The starting design is an 82-residue helical minibinder set against a polyketide cyclase/dehydrase from Mycosphaerellaceae. All structures and binding effects described here come from computation rather than experiment.

Target sequence: MVLIHTQIEIAAPPEKVRDIFLDFPKLSEWHKGLFKAIEYAPGKTTADVGDKLKVIGEGMTFEPIVLENSPAKLEWRGSLPYIFTGIHSYQFRPSQKNPGHTTLVQEENFTGLLSPLMWTSFGSSTKAGFEKLNADLKAKVESS

Starting binder sequence: SLRRIVRLARRVVRYLQRLLRRAKRRGDEAAAAKVRDSANRFLNFAMYEVASQGAENDDPTADAALAELQRMKDDVNALYNS

Structure prediction before any mutation:
């Protein structure tokens, strides 16, 4: 089991951060890096539990299954069959440091036979990609 | 390092090639296609990482590492089509 953890303080309420992030058709307007696009399941405009999303990354495309989509958390499970499974989450926490603001937490939990080796080889660039998304979302939310 | 990425990729590909050979022997085309697809997606990601780290660190071994990864991808696809 390998955990990647990132967080950032965003000067906005959690519901605003979440609503902007979940507007996936606009993602490419404010973010270049970790994702080229995130697409809802065919015919849908929401990410409901059980939906298969299409997440188009820089080097890889995944079709993760939504595990949770609540005011506090978006979570999905993606995999490369036979290699690893990843649980990816975004938590929109009320900030303890800055009342009224958000602590955005983005995490990935890799499991599977090869996950420790993947972390030692790819983990730092993956974490940097998460941090880029966090910073871009912060900038988008705070300018909106 | 770029050598670590290539070593990891070779271990993953050897494992996946074993799975691919087993699927082909039993006539399981769905499994064979899934193994080939996962191998190609993994190697594309590894090549992206090598290109990115190579450029970031100005690493002169990046072209050779990319060539090794491409050869692994070619080998998997040839095995799938054999």
């Amino acid at each position: 089991m390998v955990l990647i953890h990132t967080q950032i303080e965003i000067a906005a309420p959690p519901e605003k951060v979440r609503d902007i992030f979940l507007d996936f058709p606009k993602l490419s307007e404010w973010h270049k890096g970790l994702f080229k696009a995130i697409e809802y399941a065919p015919g849908k405009t929401t990410a409901d539990v059980g939906d298969k999303l299409k997440v188009i990354g820089e080097g890889m495309t995944f079709e993760p299954i939504v595990l949770e989509n609540s005011p506090a958390k978006l979570e999905w499970r993606g995999s490369l069959p036979y290699i690893f499974t990843g649980i990816h989450s975004y938590q929109f926490r009320p900030s303890q440091k800055n009342p009224g603001h958000t602590t955005l937490v983005q995490e990935e939990n890799f499991t599977g036979l090869l996950s420790p080796l993947m972390w030692t080889s790819f983990g730092s660039s993956t974490k940097a990609g998460f941090e880029k998304l966090n910073a871009d979302l912060k900038a988008k939310v705070e300018s909106s | 390092s770029l050598r670590r990425i290539v070593r990891l990729a070779r271990r993953v590909v050897r494992y996946l090639q074993r799975l691919l050979r087993r699927a082909k022997r039993r006539g399981d085309e769905a499994a064979a296609a899934k193994v080939r697809d996962s191998a190609n997606r993994f190697l594309n990601f590894a090549m992206y990482e090598v290109a990115s780290q190579g450029a970031e660190n100005d690493d002169p071994t990046a072209d050779a590492a990319l060539a090794e990864l491409q050869r692994m991808k070619d080998d998997v696809n040839a095995l799938y089509n054999s």

Binder helix 1 lays Ile5, Leu8, Val12, Leu16 and Leu19 along a hydrophobic surface formed by target Tyr82, Ile83, Leu114, Leu117, Met118 and Phe122. Helix 2 runs from target Tyr82 to the target's Glu58–Thr61 loop and Ser125, with binder Phe42 and Phe45 in between. Each round edits the baseline, the best design so far.

Round 1 tests Leu8→Phe/Val12→Thr/Ser38→Glu. Binder Leu8 rests on target Leu117, Met118 and Phe122, Val12 meets target Leu114, and Ser38 hydrogen-bonds to the target's Pro81 backbone. The combination is predicted to hurt binding severely. No reliable pose emerges, so contacts cannot show which edit is responsible.

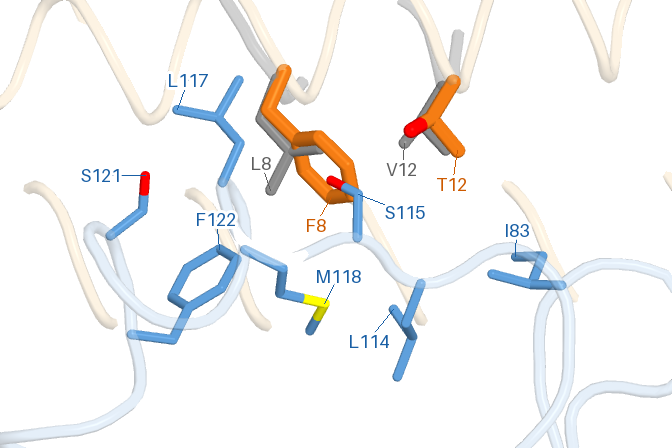
Leu8→Phe/Val12→Thr near target Leu114, Leu117, Met118 and Phe122, with old side chains gray, new ones orange and target residues blue. Here and below, any dashes link polar atoms that lie close in one sampled model; a bond that most other predictions lack is treated as absent in the text.

Round 2 makes Arg11→Asp/Leu19→Phe/Arg41→Asp. Binder Arg11 grazes target Leu117, Leu19 contacts target Tyr82, and Arg41 lies against target Leu80 while hydrogen-bonding to the target's Thr61 backbone. This is likely a poorer binder than the baseline. Phe19 and Asp41 retain the nonpolar contacts, but Asp11 has no lasting partner and the backbone bond disappears. That loss or the two charge reversals may contribute.

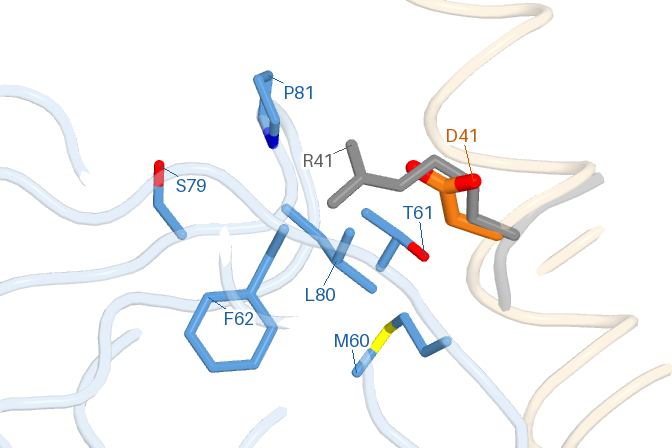
Arg41→Asp near target Thr61 and Leu80.

Round 3 introduces Arg4→Asn/Arg41→Thr/Tyr48→Asn. Binder Arg4 skims target Thr120 and Ser121, Arg41 spans target Thr61 and Leu80, and Tyr48 covers target Glu58 and Gly59. Predicted binding stays about level. Asn4 brushes target Ser121, Asn48 keeps only target Gly59, and Thr41 trades the backbone bond for contact with target Met60, which may compensate. The baseline stands.

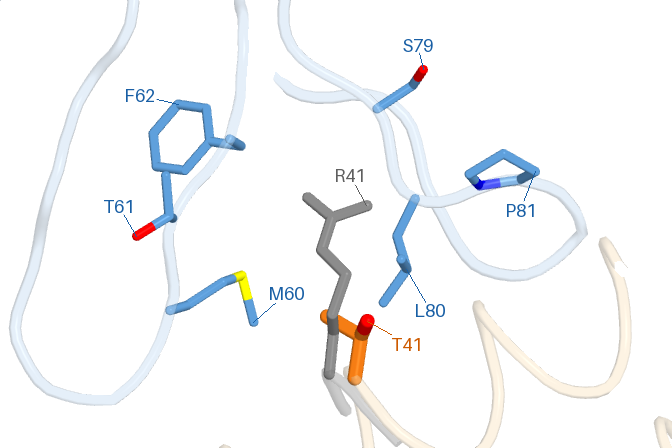
Arg41→Thr near target Met60, Thr61 and Leu80.

Round 4 tests Leu8→Asn, replacing the leucine against target Leu117, Met118 and Phe122. Should the binder carry this edit, its affinity is expected to rise. Asn8 hydrogen-bonds to target Thr120 and Ser121, while binder Arg11 settles against target Leu117 and binder Ser38 against target Leu80. The amide probably suits this polar edge of the hydrophobic patch, where leucine's side chain offers no hydrogen bonds. The edit is carried forward.

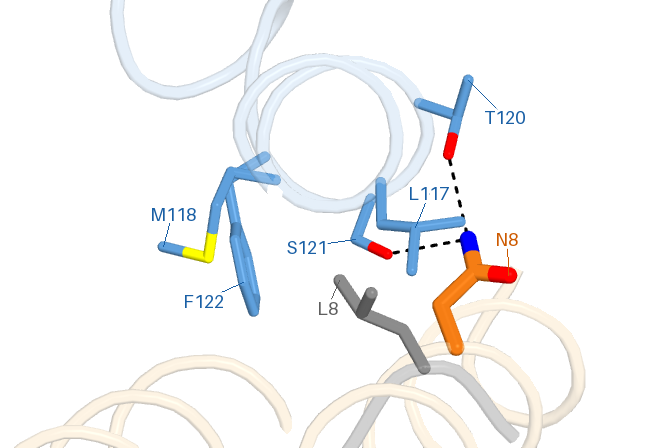
Leu8→Asn near target Leu117, Thr120 and Ser121.

Round 5 pairs Tyr15→Phe/Lys34→His. Binder Tyr15 lies on target Leu113 and Leu114, and Lys34 on target Pro81 and Tyr82. Computed affinity turns out lower. Phe15 keeps both partners, but His34 loses target Pro81 and binder Ser38 leaves target Leu80. Looser packing there is a plausible cause, although neither edit is isolated.

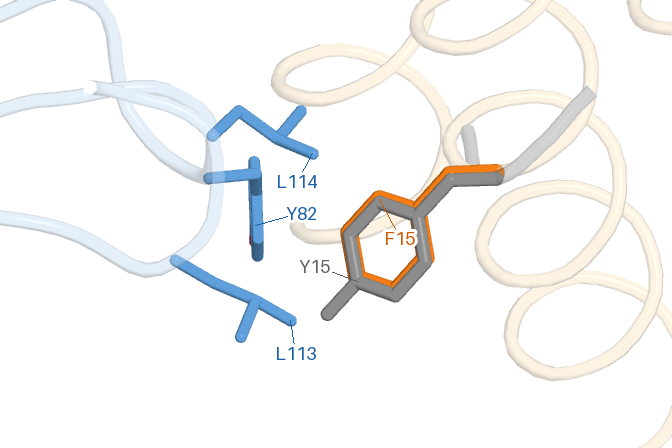
Tyr15→Phe near target Leu113 and Leu114.

Round 6 concerns Ser38→Thr/Ser52→Lys. Binder Ser38 touches target Leu80 and bonds to the target's Pro81 backbone, whereas Ser52 has no stable contact. The pair is predicted to help binding and joins the baseline. Thr38 gives up the bond but sits against target Leu80 and Ile83, and binder Val12 also reaches that isoleucine. Lys52 only grazes target Ser125. Threonine's extra methyl may fill a small hydrophobic gap, though a contribution from the lysine cannot be excluded.

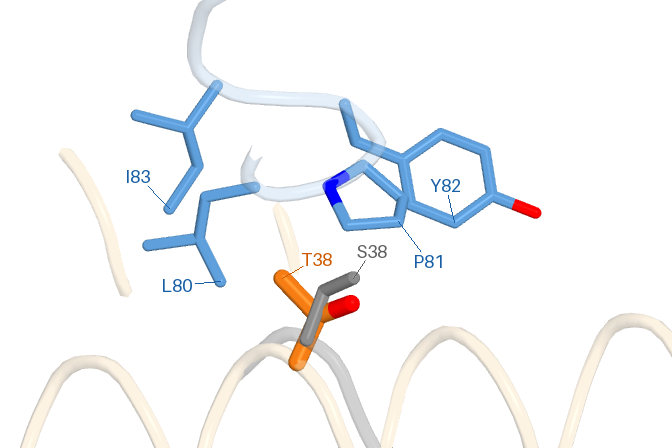
Ser38→Thr near target Leu80, Pro81 and Ile83.

Round 7 makes Arg41→Asp/Phe42→Val. Binder Arg41 bridges target Thr61 and Leu80, and Phe42 presses against target Ile83 and Met118. The variant is predicted to be a far poorer binder. Asp41 loses the backbone bond, Val42 scarcely reaches target Leu80, and binder Val12 parts from target Ile83. Removing the ring probably leaves a cavity, on top of any cost from the aspartate.

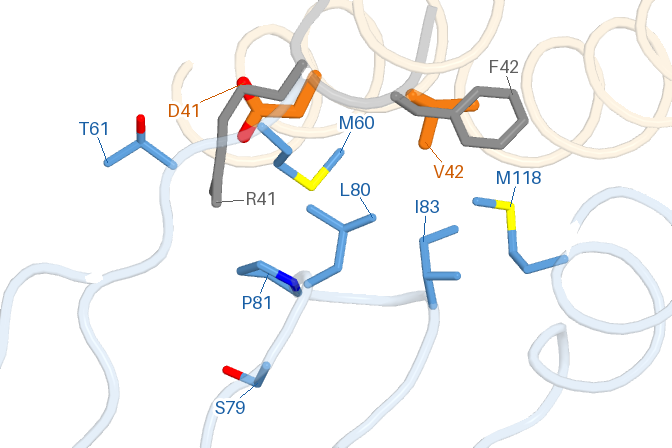
Arg41→Asp/Phe42→Val near target Thr61, Leu80, Ile83 and Met118.

Round 8 tests Arg41→His alone, at the same contacts with target Thr61 and Leu80. Modelled binding goes down. His41 preserves both, including the hydrogen bond, and adds target Met60, so the contacts do not explain the decline.

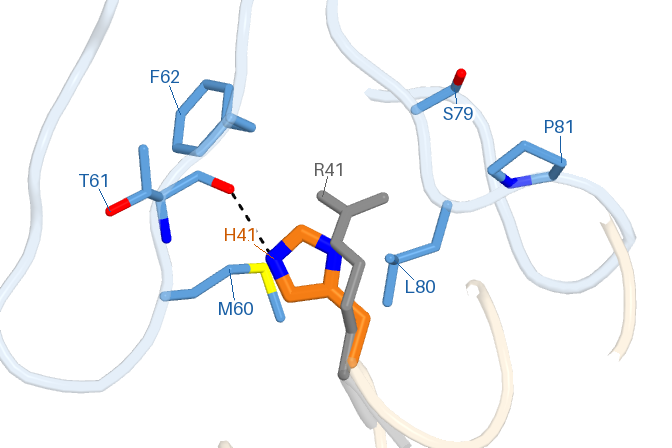
Arg41→His near target Met60, Thr61 and Leu80.

Round 9 introduces Ala31→Tyr, where the binder's alanine only just reaches target Tyr82. With this edit, affinity is expected to hold roughly steady. Tyr31 makes fuller contact with that ring, perhaps too peripherally to matter, and the edit is not retained.

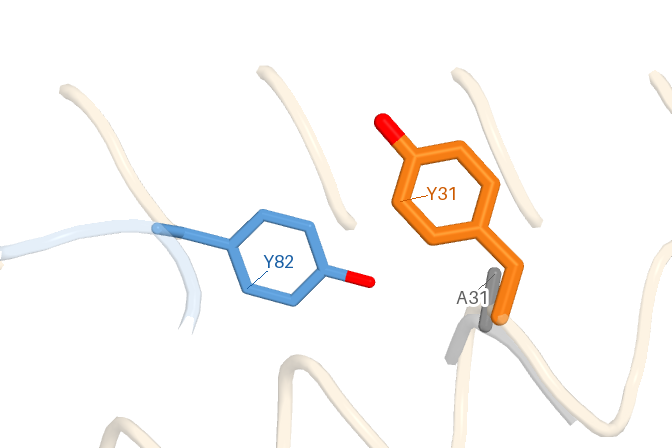
Ala31→Tyr beside target Tyr82.

Round 10 applies Thr38→Trp to the residue seated against target Leu80 and Ile83. Predicted affinity turns out much lower. Trp38 contacts target Leu80 and Pro81 but no longer Ile83. Binder Tyr15 gains target Tyr82, and binder Arg41 exchanges target Leu80 for a salt bridge with target Glu63. The indole appears too bulky for the site, rearranging its neighbours at a net cost.

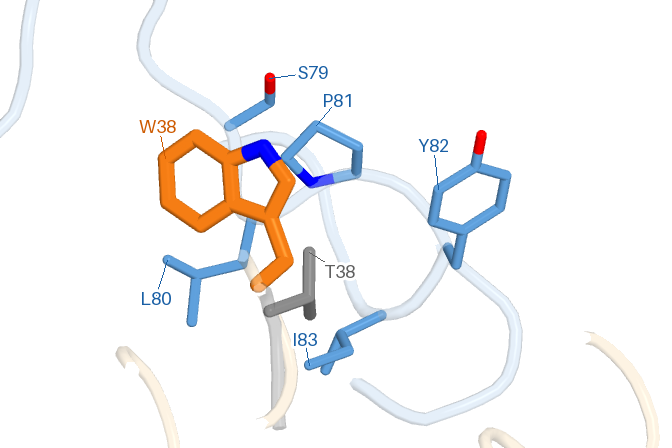
Thr38→Trp near target Leu80, Pro81 and Ile83.

Round 11 turns to Leu19→Tyr/Phe45→Gln. Binder Leu19 meets target Tyr82, and Phe45 lies across target Gly59, Met60 and Phe122. The pair is predicted to hurt binding greatly, and the variant cannot be placed with confidence. Losing the hydrophobic ring at position 45 is a possible cause, but the edits are not separated.

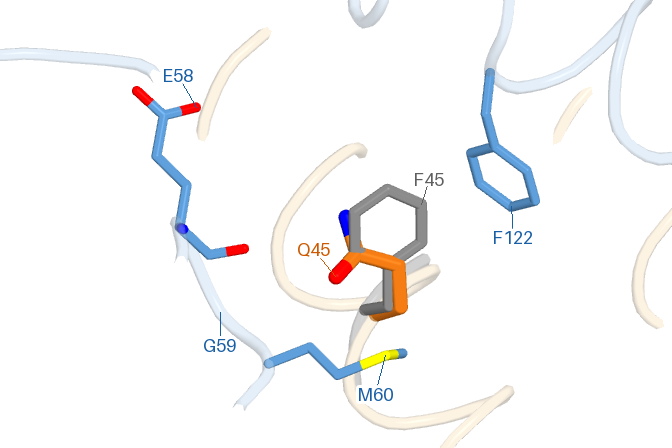
Phe45→Gln near target Gly59, Met60 and Phe122.

Round 12 combines Arg41→Ile/Lys52→His. Binder Arg41 engages target Thr61 and Leu80, and Lys52 brushes target Ser125. The result is a much poorer predicted binder. Ile41 touches target Met60 and Leu80 without the backbone bond, His52 has no persistent contact, and binder Phe45 loses target Gly59. Thr41 has the same partners in round 3 with no net penalty, so the contacts at position 41 do not account for the drop.

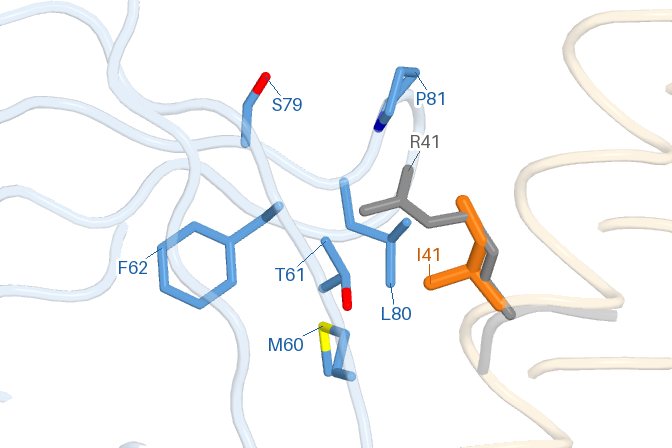
Arg41→Ile near target Met60, Thr61 and Leu80.

Round 13 tests Ala31→Ile/Val35→Ile/Thr38→Tyr. Binder Ala31 grazes target Tyr82, Val35 rests on it, and Thr38 meets target Leu80 and Ile83. Computed binding goes down sharply. Both isoleucines keep the earlier contacts, but Tyr38 exchanges target Ile83 for Pro81 and Tyr82, both of which binder Lys34 loses. As in round 10, a large ring at position 38 probably crowds the site.

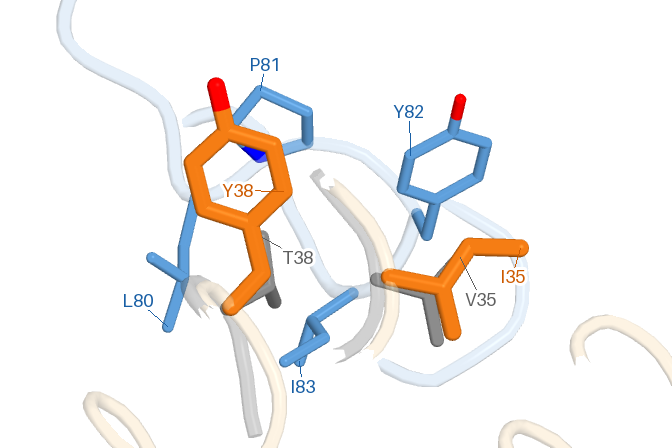
Val35→Ile/Thr38→Tyr near target Leu80, Pro81, Tyr82 and Ile83.

Round 14 makes Lys34→Tyr, where the lysine lies along target Pro81 and Tyr82. Should the binder carry it, affinity is expected to fall. Tyr34 keeps both partners and binder Lys52 gains a hydrogen bond to target Ser125, leaving the loss unexplained by contacts. Together with round 5, it hints that rings fit poorly here.

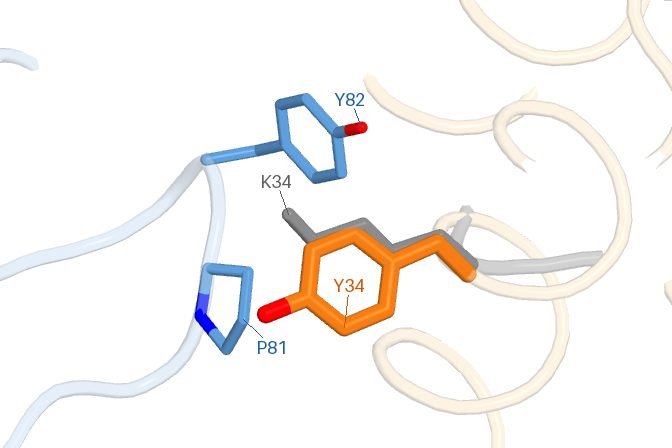
Lys34→Tyr near target Pro81 and Tyr82.

Round 15 introduces Arg4→Tyr/Lys34→Ser/Ala65→Leu. Binder Arg4 skims target Thr120 and Ser121, Lys34 contacts target Pro81 and Tyr82, and Ala65, on helix 3, has no regular target partner. Predicted affinity turns out higher, and all three edits enter the baseline. Tyr4 rests on target Ser121, and Ser34 hydrogen-bonds to target Tyr82, which binder Leu16 and Thr38 now also touch. Leu65 stays off the interface. The small serine may let the binder close around the target's tyrosine, but no single edit can be credited.

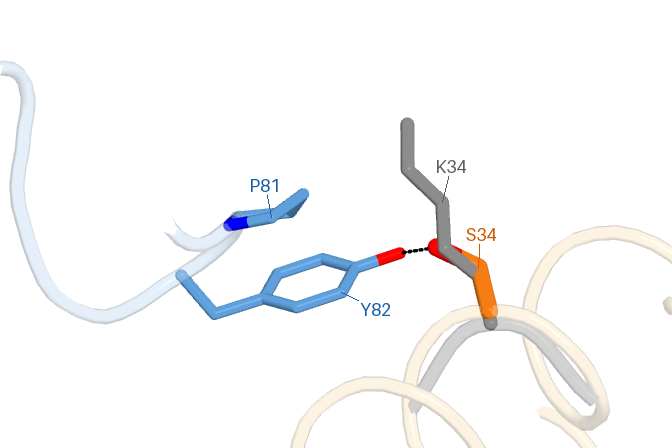
Lys34→Ser near target Pro81 and Tyr82.

Round 16 examines Phe42→Asn/Ala46→Leu. Binder Phe42 contacts target Ile83, Met118 and Phe122, and Ala46 lightly touches target Phe122. The edits are predicted to hurt binding badly, and no dependable pose results. A polar amide probably cannot replace the ring on this hydrophobic surface, and the leucine may add crowding.

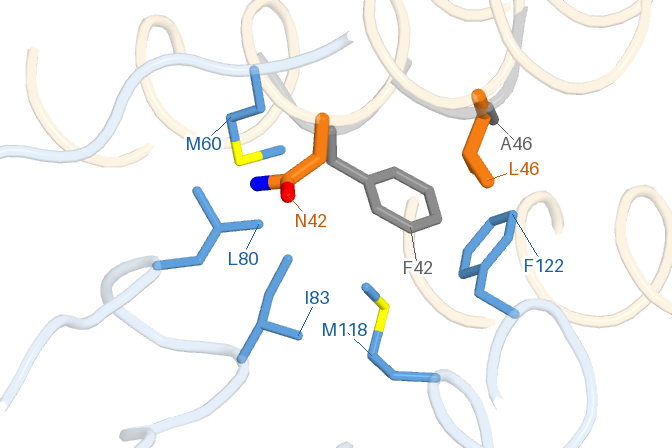
Phe42→Asn/Ala46→Leu, laid onto the earlier design's pose, near target Ile83, Met118 and Phe122.

Round 17 tests Phe45→Gln/Tyr48→Arg/Lys52→Thr. Binder Phe45 covers target Gly59, Met60 and Phe122, Tyr48 meets target Glu58 and Gly59, and Lys52 grazes target Ser125. This is expected to be a far poorer binder than the baseline. Arg48 forms a salt bridge with target Glu58, but neither it nor Gln45 reaches target Gly59, and Thr52 disengages. Binder Ile5 loses target Phe122, binder Ser34 loses its hydrogen bond, and binder Leu16 shifts from target Tyr82 to Ile83. The charge pair apparently cannot repay the lost aromatic packing.

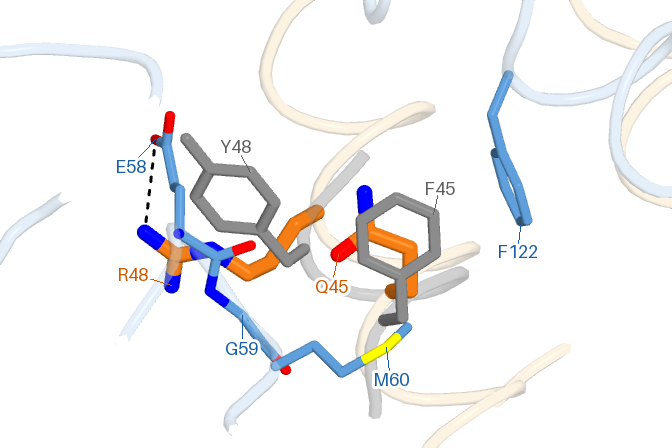
Phe45→Gln/Tyr48→Arg near target Glu58, Gly59, Met60 and Phe122.

The best design overall is the round 15 variant, carrying Arg4→Tyr/Leu8→Asn/Lys34→Ser/Ser38→Thr/Ser52→Lys/Ala65→Leu. It is predicted to bind far better than the start, with a confidently modelled interface.

Final binder sequence: SLRYIVRNARRVVRYLQRLLRRAKRRGDEAAAASVRDTANRFLNFAMYEVAKQGAENDDPTADALLAELQRMKDDVNALYNS

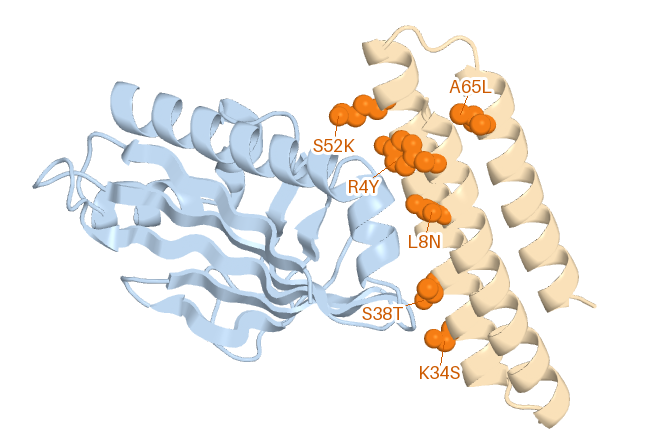
The final complex, with the target pale blue, the binder pale orange and side chains that differ from the start as orange spheres.

For this target, the predictions favor a hydrophobic centre with neutral hydrogen-bonding groups at its rim. Binder Phe42 and Phe45 cover target Met60, Ile83, Met118 and Phe122, flanked by binder Ile5, Val12, Tyr15, Leu16, Leu19, Val35 and Tyr48. Asparagine at binder position 8, facing target Thr120 and Ser121, is the only gain traced to a single edit. Compact threonine at 38, serine at 34 and tyrosine at 4 are favored within combinations. Arginine remains the safest choice at 41, although threonine is tolerated in one combination.

The predictions disfavor bulky rings at binder positions 34 and 38, and every variant that replaces Phe42 or Phe45 with a smaller or polar residue fares far worse, though always alongside other edits. New salt bridges do not rescue predicted binding where this packing is disturbed.